Mutational analysis of a minibinder against Synechococcus RuvA

The site considered here posed a mixed chemical problem: a binder had to cover exposed alanine, leucine and isoleucine side chains on a helical surface while accommodating the charged residues around them. The target was RuvA, a subunit of the Holliday junction branch migration complex of Synechococcus sp. All structures and binding effects below were computed, and experiments might show something different.

Target sequence: MIAFLSGHLVAIEWGERSSLTVEVQGIGYRVKAPARFLKQLPPIGEPVRVFTHLVVRETELVLYGFGSPAERDVFVELIKVSGVGPALGLALLNTFGLPELVQAVVTENVRLLSLTPGVGHKTAQRLALELKTKLAHWRQGLENADRPLAGGPPPAIREEVEMALLALGYSLQEIQAALQALPSQPRPTEEWLRDAITYLSRQP

Starting 66-residue binder: GPEDRPRYTLEEQRRVFRFLFKRFGPSILEFMLKNDIDLPSTRGFSPEQRKIARRRYKRIFRELLQ

Structure prediction before any mutation:
Amino acid sequence: MIAFLSGHLVAIEWGERSSLTVEVQGIGYRVKAPARFLKQLPPIGEPVRVFTHLVVRETELVLYGFGSPAERDVFVELIKVSGVGPALGLALLNTFGLPELVQAVVTENVRLLSLTPGVGHKTAQRLALELKTKLAHWRQGLENADRPLAGGPPPAIREEVEMALLALGYSLQEIQAALQALPSQPRPTEEWLRDAITYLSRQP
Amino acid sequence: GPEDRPRYTLEEQRRVFRFLFKRFGPSILEFMLKNDIDLPSTRGFSPEQRKIARRRYKRIFRELLQ
């Protein structure tokens, strides 16, 4: 329903109620968010754009906010996992950030996932299993919302190459830069992967 | 600031290489070996430390070929 808010930062609240307030054309929207995201916000009064998900409950409507569509889309997938509600979804994204969370899921690192407060062994196993499957859907959402205009492989090939590069330990930021820099001529997934690895190995 | 790169245990590294081997066959791992491509986890390593890391990588690859 509400995909993003674009306005001015009015307030930040820390602690249990980690949230920001965004004013959009005279309306103040209160948005719950990971503390990690709040630490990256500009000074009060500055413009902000926040990617949101609305959670509807019996007695309240709650907006959750993130710095990117990818982070929001992963949050939506996290809270679909049995035993994972919005509070735990925020804790996961606060504990890891998106690149590290994806890394933990792809490598099925149950021990690392369970470092999140409130995540036990069973929940960590479920997260690894279910989120690994849903990473394709998360990447599809990213490609639809913020797709680069030029360069890079087709969406299906990009998904496979990104998964492999994440597994090798490269960050999403590095991967995006590499795929954007490479020629976009048609070639198989393996060739894309080799070219990306070559590009990434030459970076400082 | 602290290093932001993930650190892999030997068992985690085996999982990653097995994933790549199942997905792409031996060719990606062979390519990386042939070109002495270092993993991101070895950024900041001395040349000696990189040689040790490459030996470990070669051992895992040989295990997968069996």

Each mutant was made from, and compared with, the best design up to that point, termed the current lead. All mutations were in the binder.

1. Met32→Leu/Leu33→Asp altered helix 2, where Met32 lay against target Leu168 and Ile197 and Leu33 had no consistent partner. The mutant ranked level with the starting design and was not kept. Leu32 reached only Ile197, while in a shifted pose binder Ser27 gained a hydrogen bond to target Arg194. Gains and losses may have cancelled, and Asp33 stayed clear of the interface.

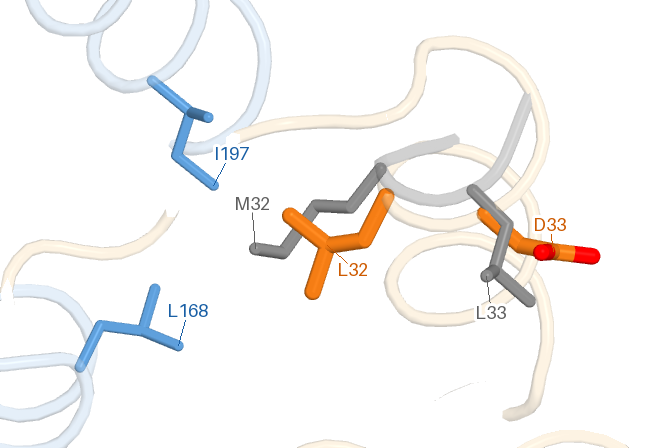
Met32→Leu/Leu33→Asp near target Leu168 and Ile197, with old side chains in gray, new ones in orange and target residues in blue. The close-ups each come from a single predicted structure, whose polar contacts are dashed; the text counts only contacts that most of the models share.

2. Pro40→Ile replaced a loop proline that rested on target Leu168, Gly169 and Tyr170. Predicted binding was essentially unchanged, and the proline was retained. Ile40 covered the same residues, suggesting that another compact nonpolar group could serve here, although the binder moved and its Ser27 lost the hydrogen bond to target Glu190.

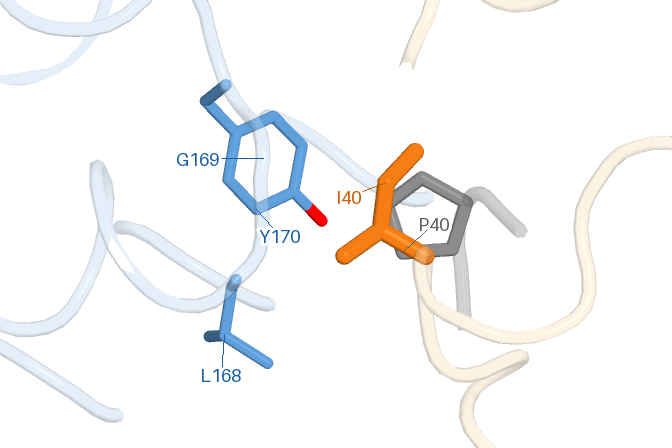
Pro40→Ile beside target Leu168, Gly169 and Tyr170, with the old binder superposed on the new pose.

3. Phe31→Leu removed a helix 2 aromatic ring that contacted target Arg194 and Ile197. The modelled interaction became neither stronger nor weaker, so the current lead stood. Leucine kept both partners in a shifted pose. Nonpolar contact with the isoleucine and the arginine's aliphatic stem apparently did not require a ring.

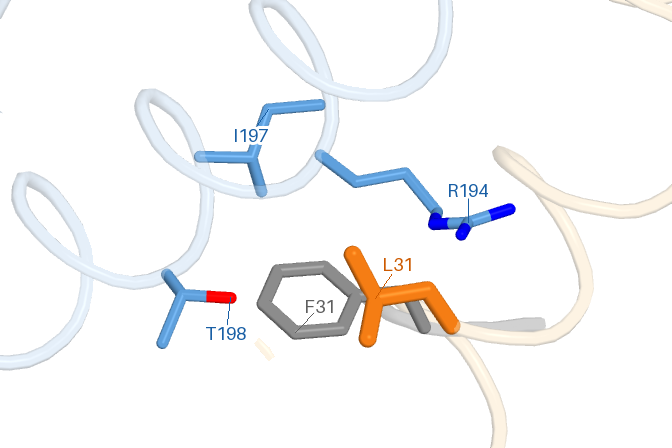
Overlay of Phe31→Leu at target Arg194, Ile197 and Thr198.

4. Pro40→Leu again changed the residue covering target Leu168, Gly169 and Tyr170. It was predicted to destabilize the complex and was discarded. Leu40 kept Gly169 and Tyr170 but lost Leu168, as did binder Val16 and Met32. Because isoleucine had been tolerated, side-chain shape was a likelier cause than loss of the proline's rigidity.

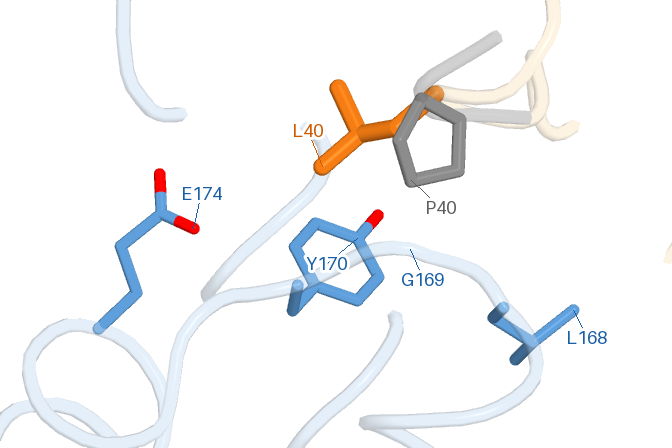
Overlay of Pro40→Leu with target Leu168, Gly169, Tyr170 and Glu174.

5. Val16→Met/Phe17→Tyr/Phe19→Ile changed helix 1, where Val16 touched target Ala167 and Leu168, Phe17 grazed Leu168, and Phe19 covered Ala167. This mutant ranked worse and was dropped. Tyr17 engaged Leu168, but Met16 kept only Ala167, and Ile19 merely brushed target Glu100. The pose changed, breaking the salt bridge from binder Arg43 to target Glu174. A poorer fit around Ala167 was plausible, though no single mutation could be blamed.

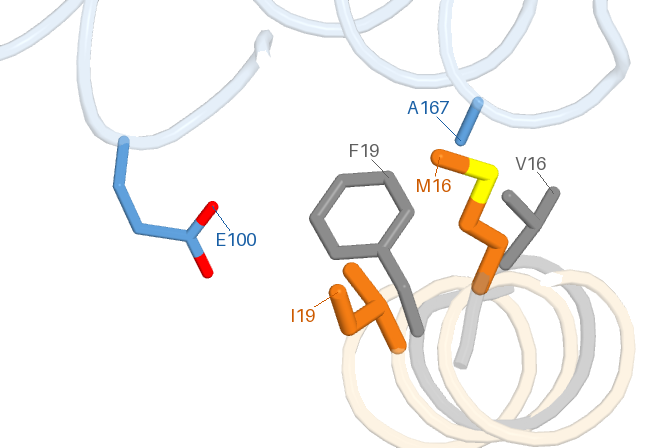
Overlay of Val16→Met/Phe19→Ile with target Glu100 and Ala167.

6. In Asp4→His/Met32→Trp/Ile37→Thr, the original Asp4 had no regular partner, Met32 spanned target Leu168 and Ile197, and loop residue Ile37 met target Ile197 and Ser201. The combination was predicted to diminish binding greatly and was rejected. The binder could not be placed reliably, leaving its contacts unknown. A bulky indole and a smaller, polar threonine may together have disrupted the nonpolar cover over Ile197.

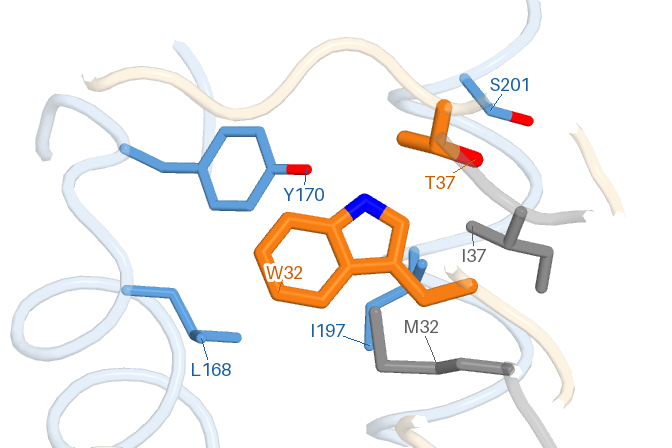
Met32→Trp/Ile37→Thr with target Leu168, Tyr170, Ile197 and Ser201.

7. Glu12→His/Phe17→Arg replaced two helix 1 residues, the first without a lasting contact and the second at the edge of target Leu168. The modelled interaction got weaker, and neither mutation was kept. In the altered pose, His12 hydrogen-bonded to target Glu46 and touched Pro47, Arg17 found no partner, and binder Leu20 left target Ala164. New peripheral contacts apparently did not make up for looser nonpolar packing at the main site.

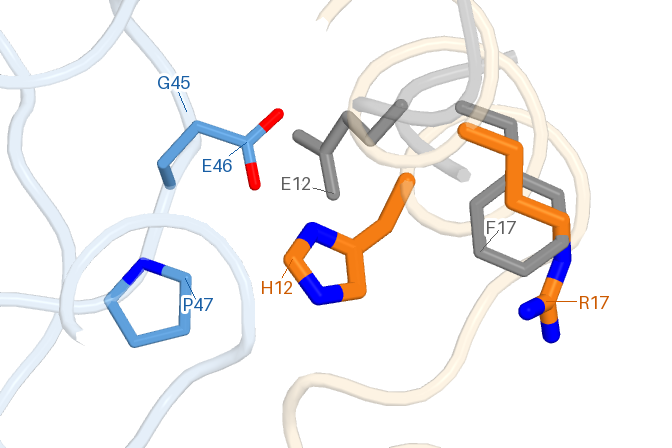
Overlay of Glu12→His/Phe17→Arg with target Gly45, Glu46 and Pro47.

8. Arg15→Asn/Ser27→Ala/Glu30→Arg removed the helix 2 hydroxyl of Ser27, a residue hydrogen-bonded to target Glu190; Arg15 and Glu30 had no persistent contacts. The ranking hardly moved, and the current lead remained. Ala27 scarcely reached Glu190, whereas Asn15, on helix 1 of the repositioned binder, met target Glu108 and hydrogen-bonded to Lys132. One polar interaction may have offset the other.

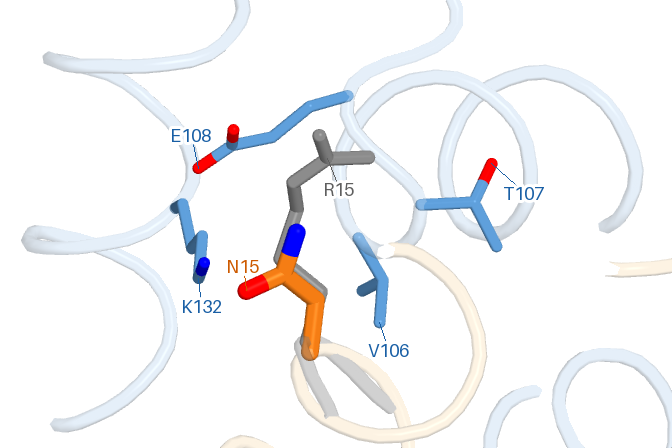
Overlay of Arg15→Asn with target Val106, Thr107, Glu108 and Lys132.

9. Phe17→Leu changed only the helix 1 residue that skimmed target Leu168. Binding was predicted to diminish, so phenylalanine stayed. Leu17 made no stable target contact, and the pose shifted. So marginal a lost contact did not readily explain the result, and the ring may instead have supported the binder's own fold.

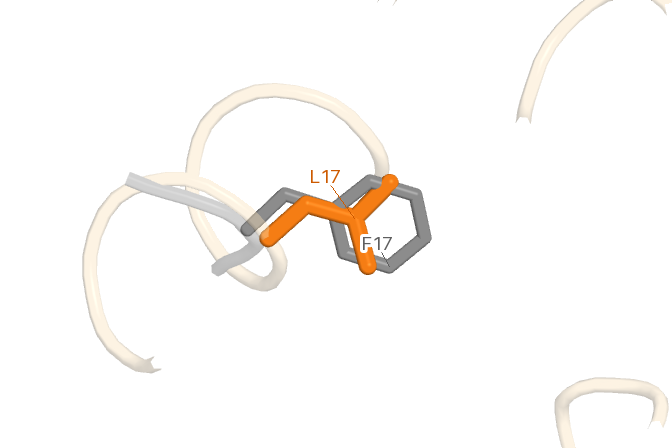
Overlay of Phe17→Leu, with no target residue near enough to draw.

10. Asp4→Glu/Arg15→Glu/Phe21→Lys affected the N-terminal loop and helix 1, at positions without regular target partners. It had no appreciable effect on predicted binding and was not adopted. Glu4 formed a backbone hydrogen bond with target Arg36, and Glu15 formed a salt bridge with target Arg111 and touched Leu115. Binder Ile28 and Met32, however, lost target Glu190 and Ile197, respectively, perhaps balancing these gains.

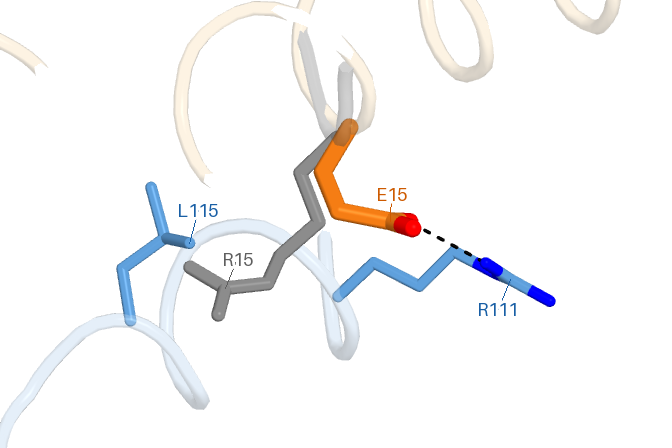
Overlay of Arg15→Glu with target Arg111 and Leu115.

11. Asp4→Gly/Arg43→Tyr exchanged two loop residues, the unengaged Asp4 and the arginine that formed a salt bridge with target Glu174. The mutant ranked slightly better and became the current lead. Gly4 had no partner, Tyr43 only grazed target Tyr170, and binder Leu39 took over contact with target Leu168 from Pro40. The loop may have settled more favorably, but the contributions of the two mutations could not be separated.

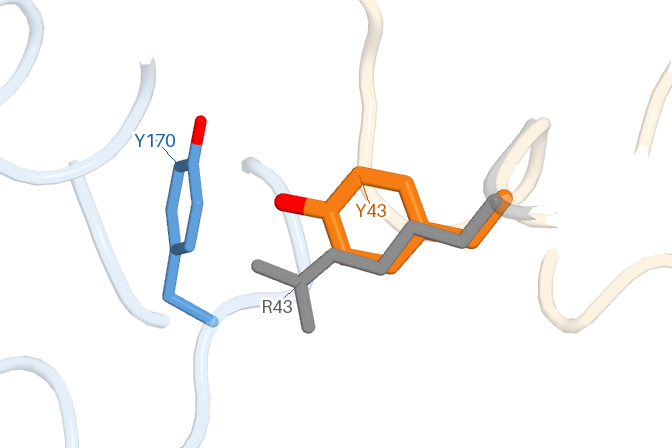
Overlay of Arg43→Tyr beside target Tyr170.

12. Gly4→Glu/Phe31→Leu/Met32→Leu combined a change at the free position 4 with two in helix 2, where Phe31 contacted target Arg194 and Ile197 and Met32 contacted Leu168 and Ile197. Together they were predicted to stabilize the complex, and all were carried forward. Leu31 kept both partners, Leu32 touched its pair only lightly, and Glu4 remained free. In the shifted pose, binder Pro6 reached target Gly169, binder Phe24 reached Glu190, and binder Arg15 hydrogen-bonded to the backbone of target Glu108. Each new residue had appeared in an earlier neutral mutant, so the benefit probably depended on their combination or on the Tyr43 background.

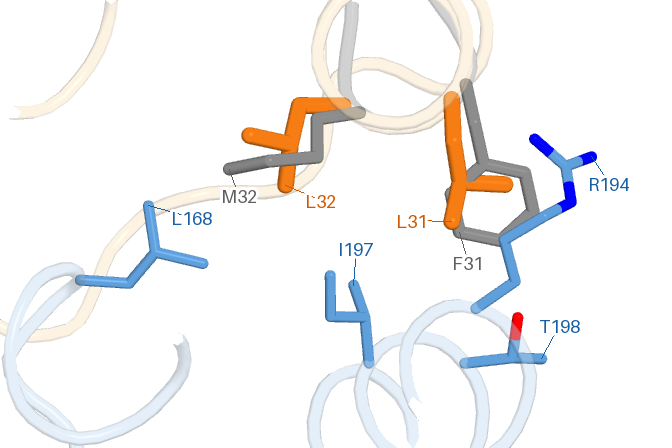
Overlay of Phe31→Leu/Met32→Leu with target Leu168, Arg194, Ile197 and Thr198.

13. Arg15→His/Arg23→Leu/Pro40→Ala replaced the helix 1 arginines paired with target Glu108 and Glu160, respectively, and the proline lying on target Gly169 and Tyr170. The modelled interaction got far weaker, and the mutant was set aside. No dependable binding geometry emerged. Removing both salt bridges while shrinking a loop contact could have been responsible, although the individual effects were unresolved.

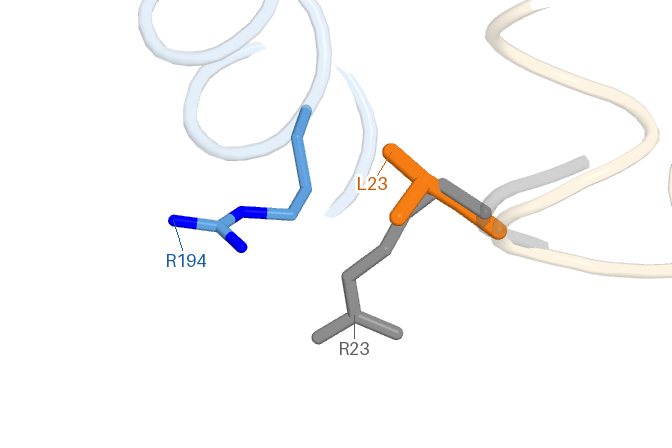
Arg23→Leu shown with target Arg194.

14. Tyr57→Arg changed a helix 3 residue that had no sustained contact with RuvA. It was predicted to boost binding slightly and was incorporated into the current lead. Arg57 also stayed off the target, but binder Leu32 now sat against target Ile197 and binder Leu39 against Tyr170. The effect was presumably indirect, perhaps acting through the binder's fold or overall charge.

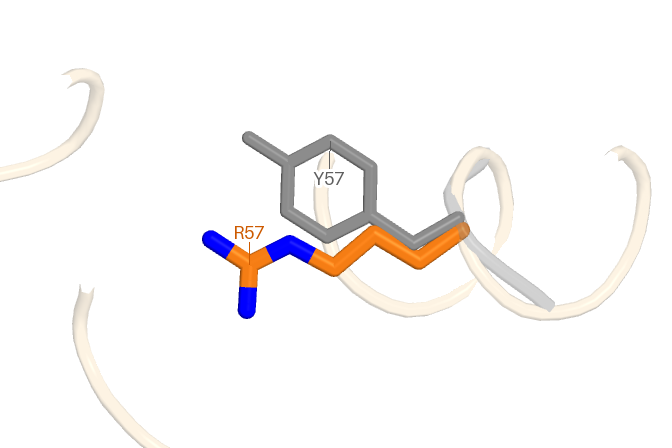
Tyr57→Arg, with no target residue within drawing distance.

15. Leu20→Met/Leu32→Phe substituted the helix 1 leucine on target Ala164 and Leu168 and the helix 2 leucine on target Ile197. The mutant ranked worse and was not retained. Both new side chains kept those partners, but the binder moved, losing the salt bridge from its Arg5 to target Glu174, the Pro6 contact with Gly169, and the Tyr8 hydrogen bond to the backbone of target Ala167. Longer or bulkier groups may have displaced it enough to detach these N-terminal contacts.

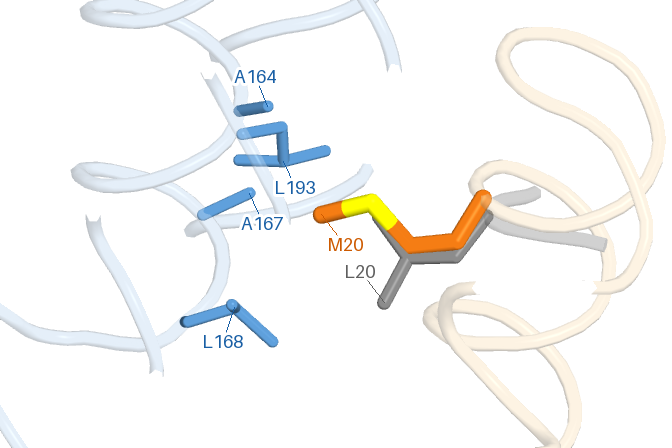
Overlay of Leu20→Met among target Ala164, Ala167, Leu168 and Leu193.

The best design was mutant 14, which differed from the start by Asp4→Glu/Phe31→Leu/Met32→Leu/Arg43→Tyr/Tyr57→Arg. It ranked far better than the starting design, and its interface was predicted with confidence.

Final binder sequence: GPEERPRYTLEEQRRVFRFLFKRFGPSILELLLKNDIDLPSTYGFSPEQRKIARRRRKRIFRELLQ

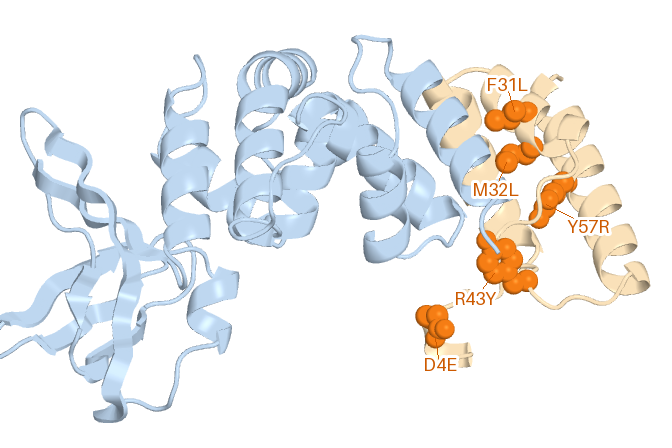
The final complex, with RuvA in pale blue, the binder in pale orange and side chains differing from the start as orange spheres.

Overall, the predictions favored a closely fitted nonpolar face. On binder helix 1, Val16, Phe19 and Leu20 covered target Ala164, Ala167 and Leu168, while Phe24 met target Thr189, Glu190 and Leu193. The binder's aliphatic Ile28, Leu31, Leu32 and Ile37 covered target Leu193, Arg194, Ile197 and Ser201, and its Leu39 and Pro40 lay along target Leu168 to Tyr170. Polar contacts bordered this face, from binder Arg5 to Glu174, Tyr8 to the Ala167 backbone, and Ser27 to Glu190.

Among the alternatives tried, the predictions favored phenylalanine at 17, proline or isoleucine over leucine at 40, and medium-sized side chains at 32, while leucine sufficed at 31. They disfavored mutants with an aromatic residue at 32, threonine at 37, methionine at 16 or 20, or neither arginine at 15 and 23, although each of these came with other mutations. Extra contacts outside the main site did not reliably improve predicted binding.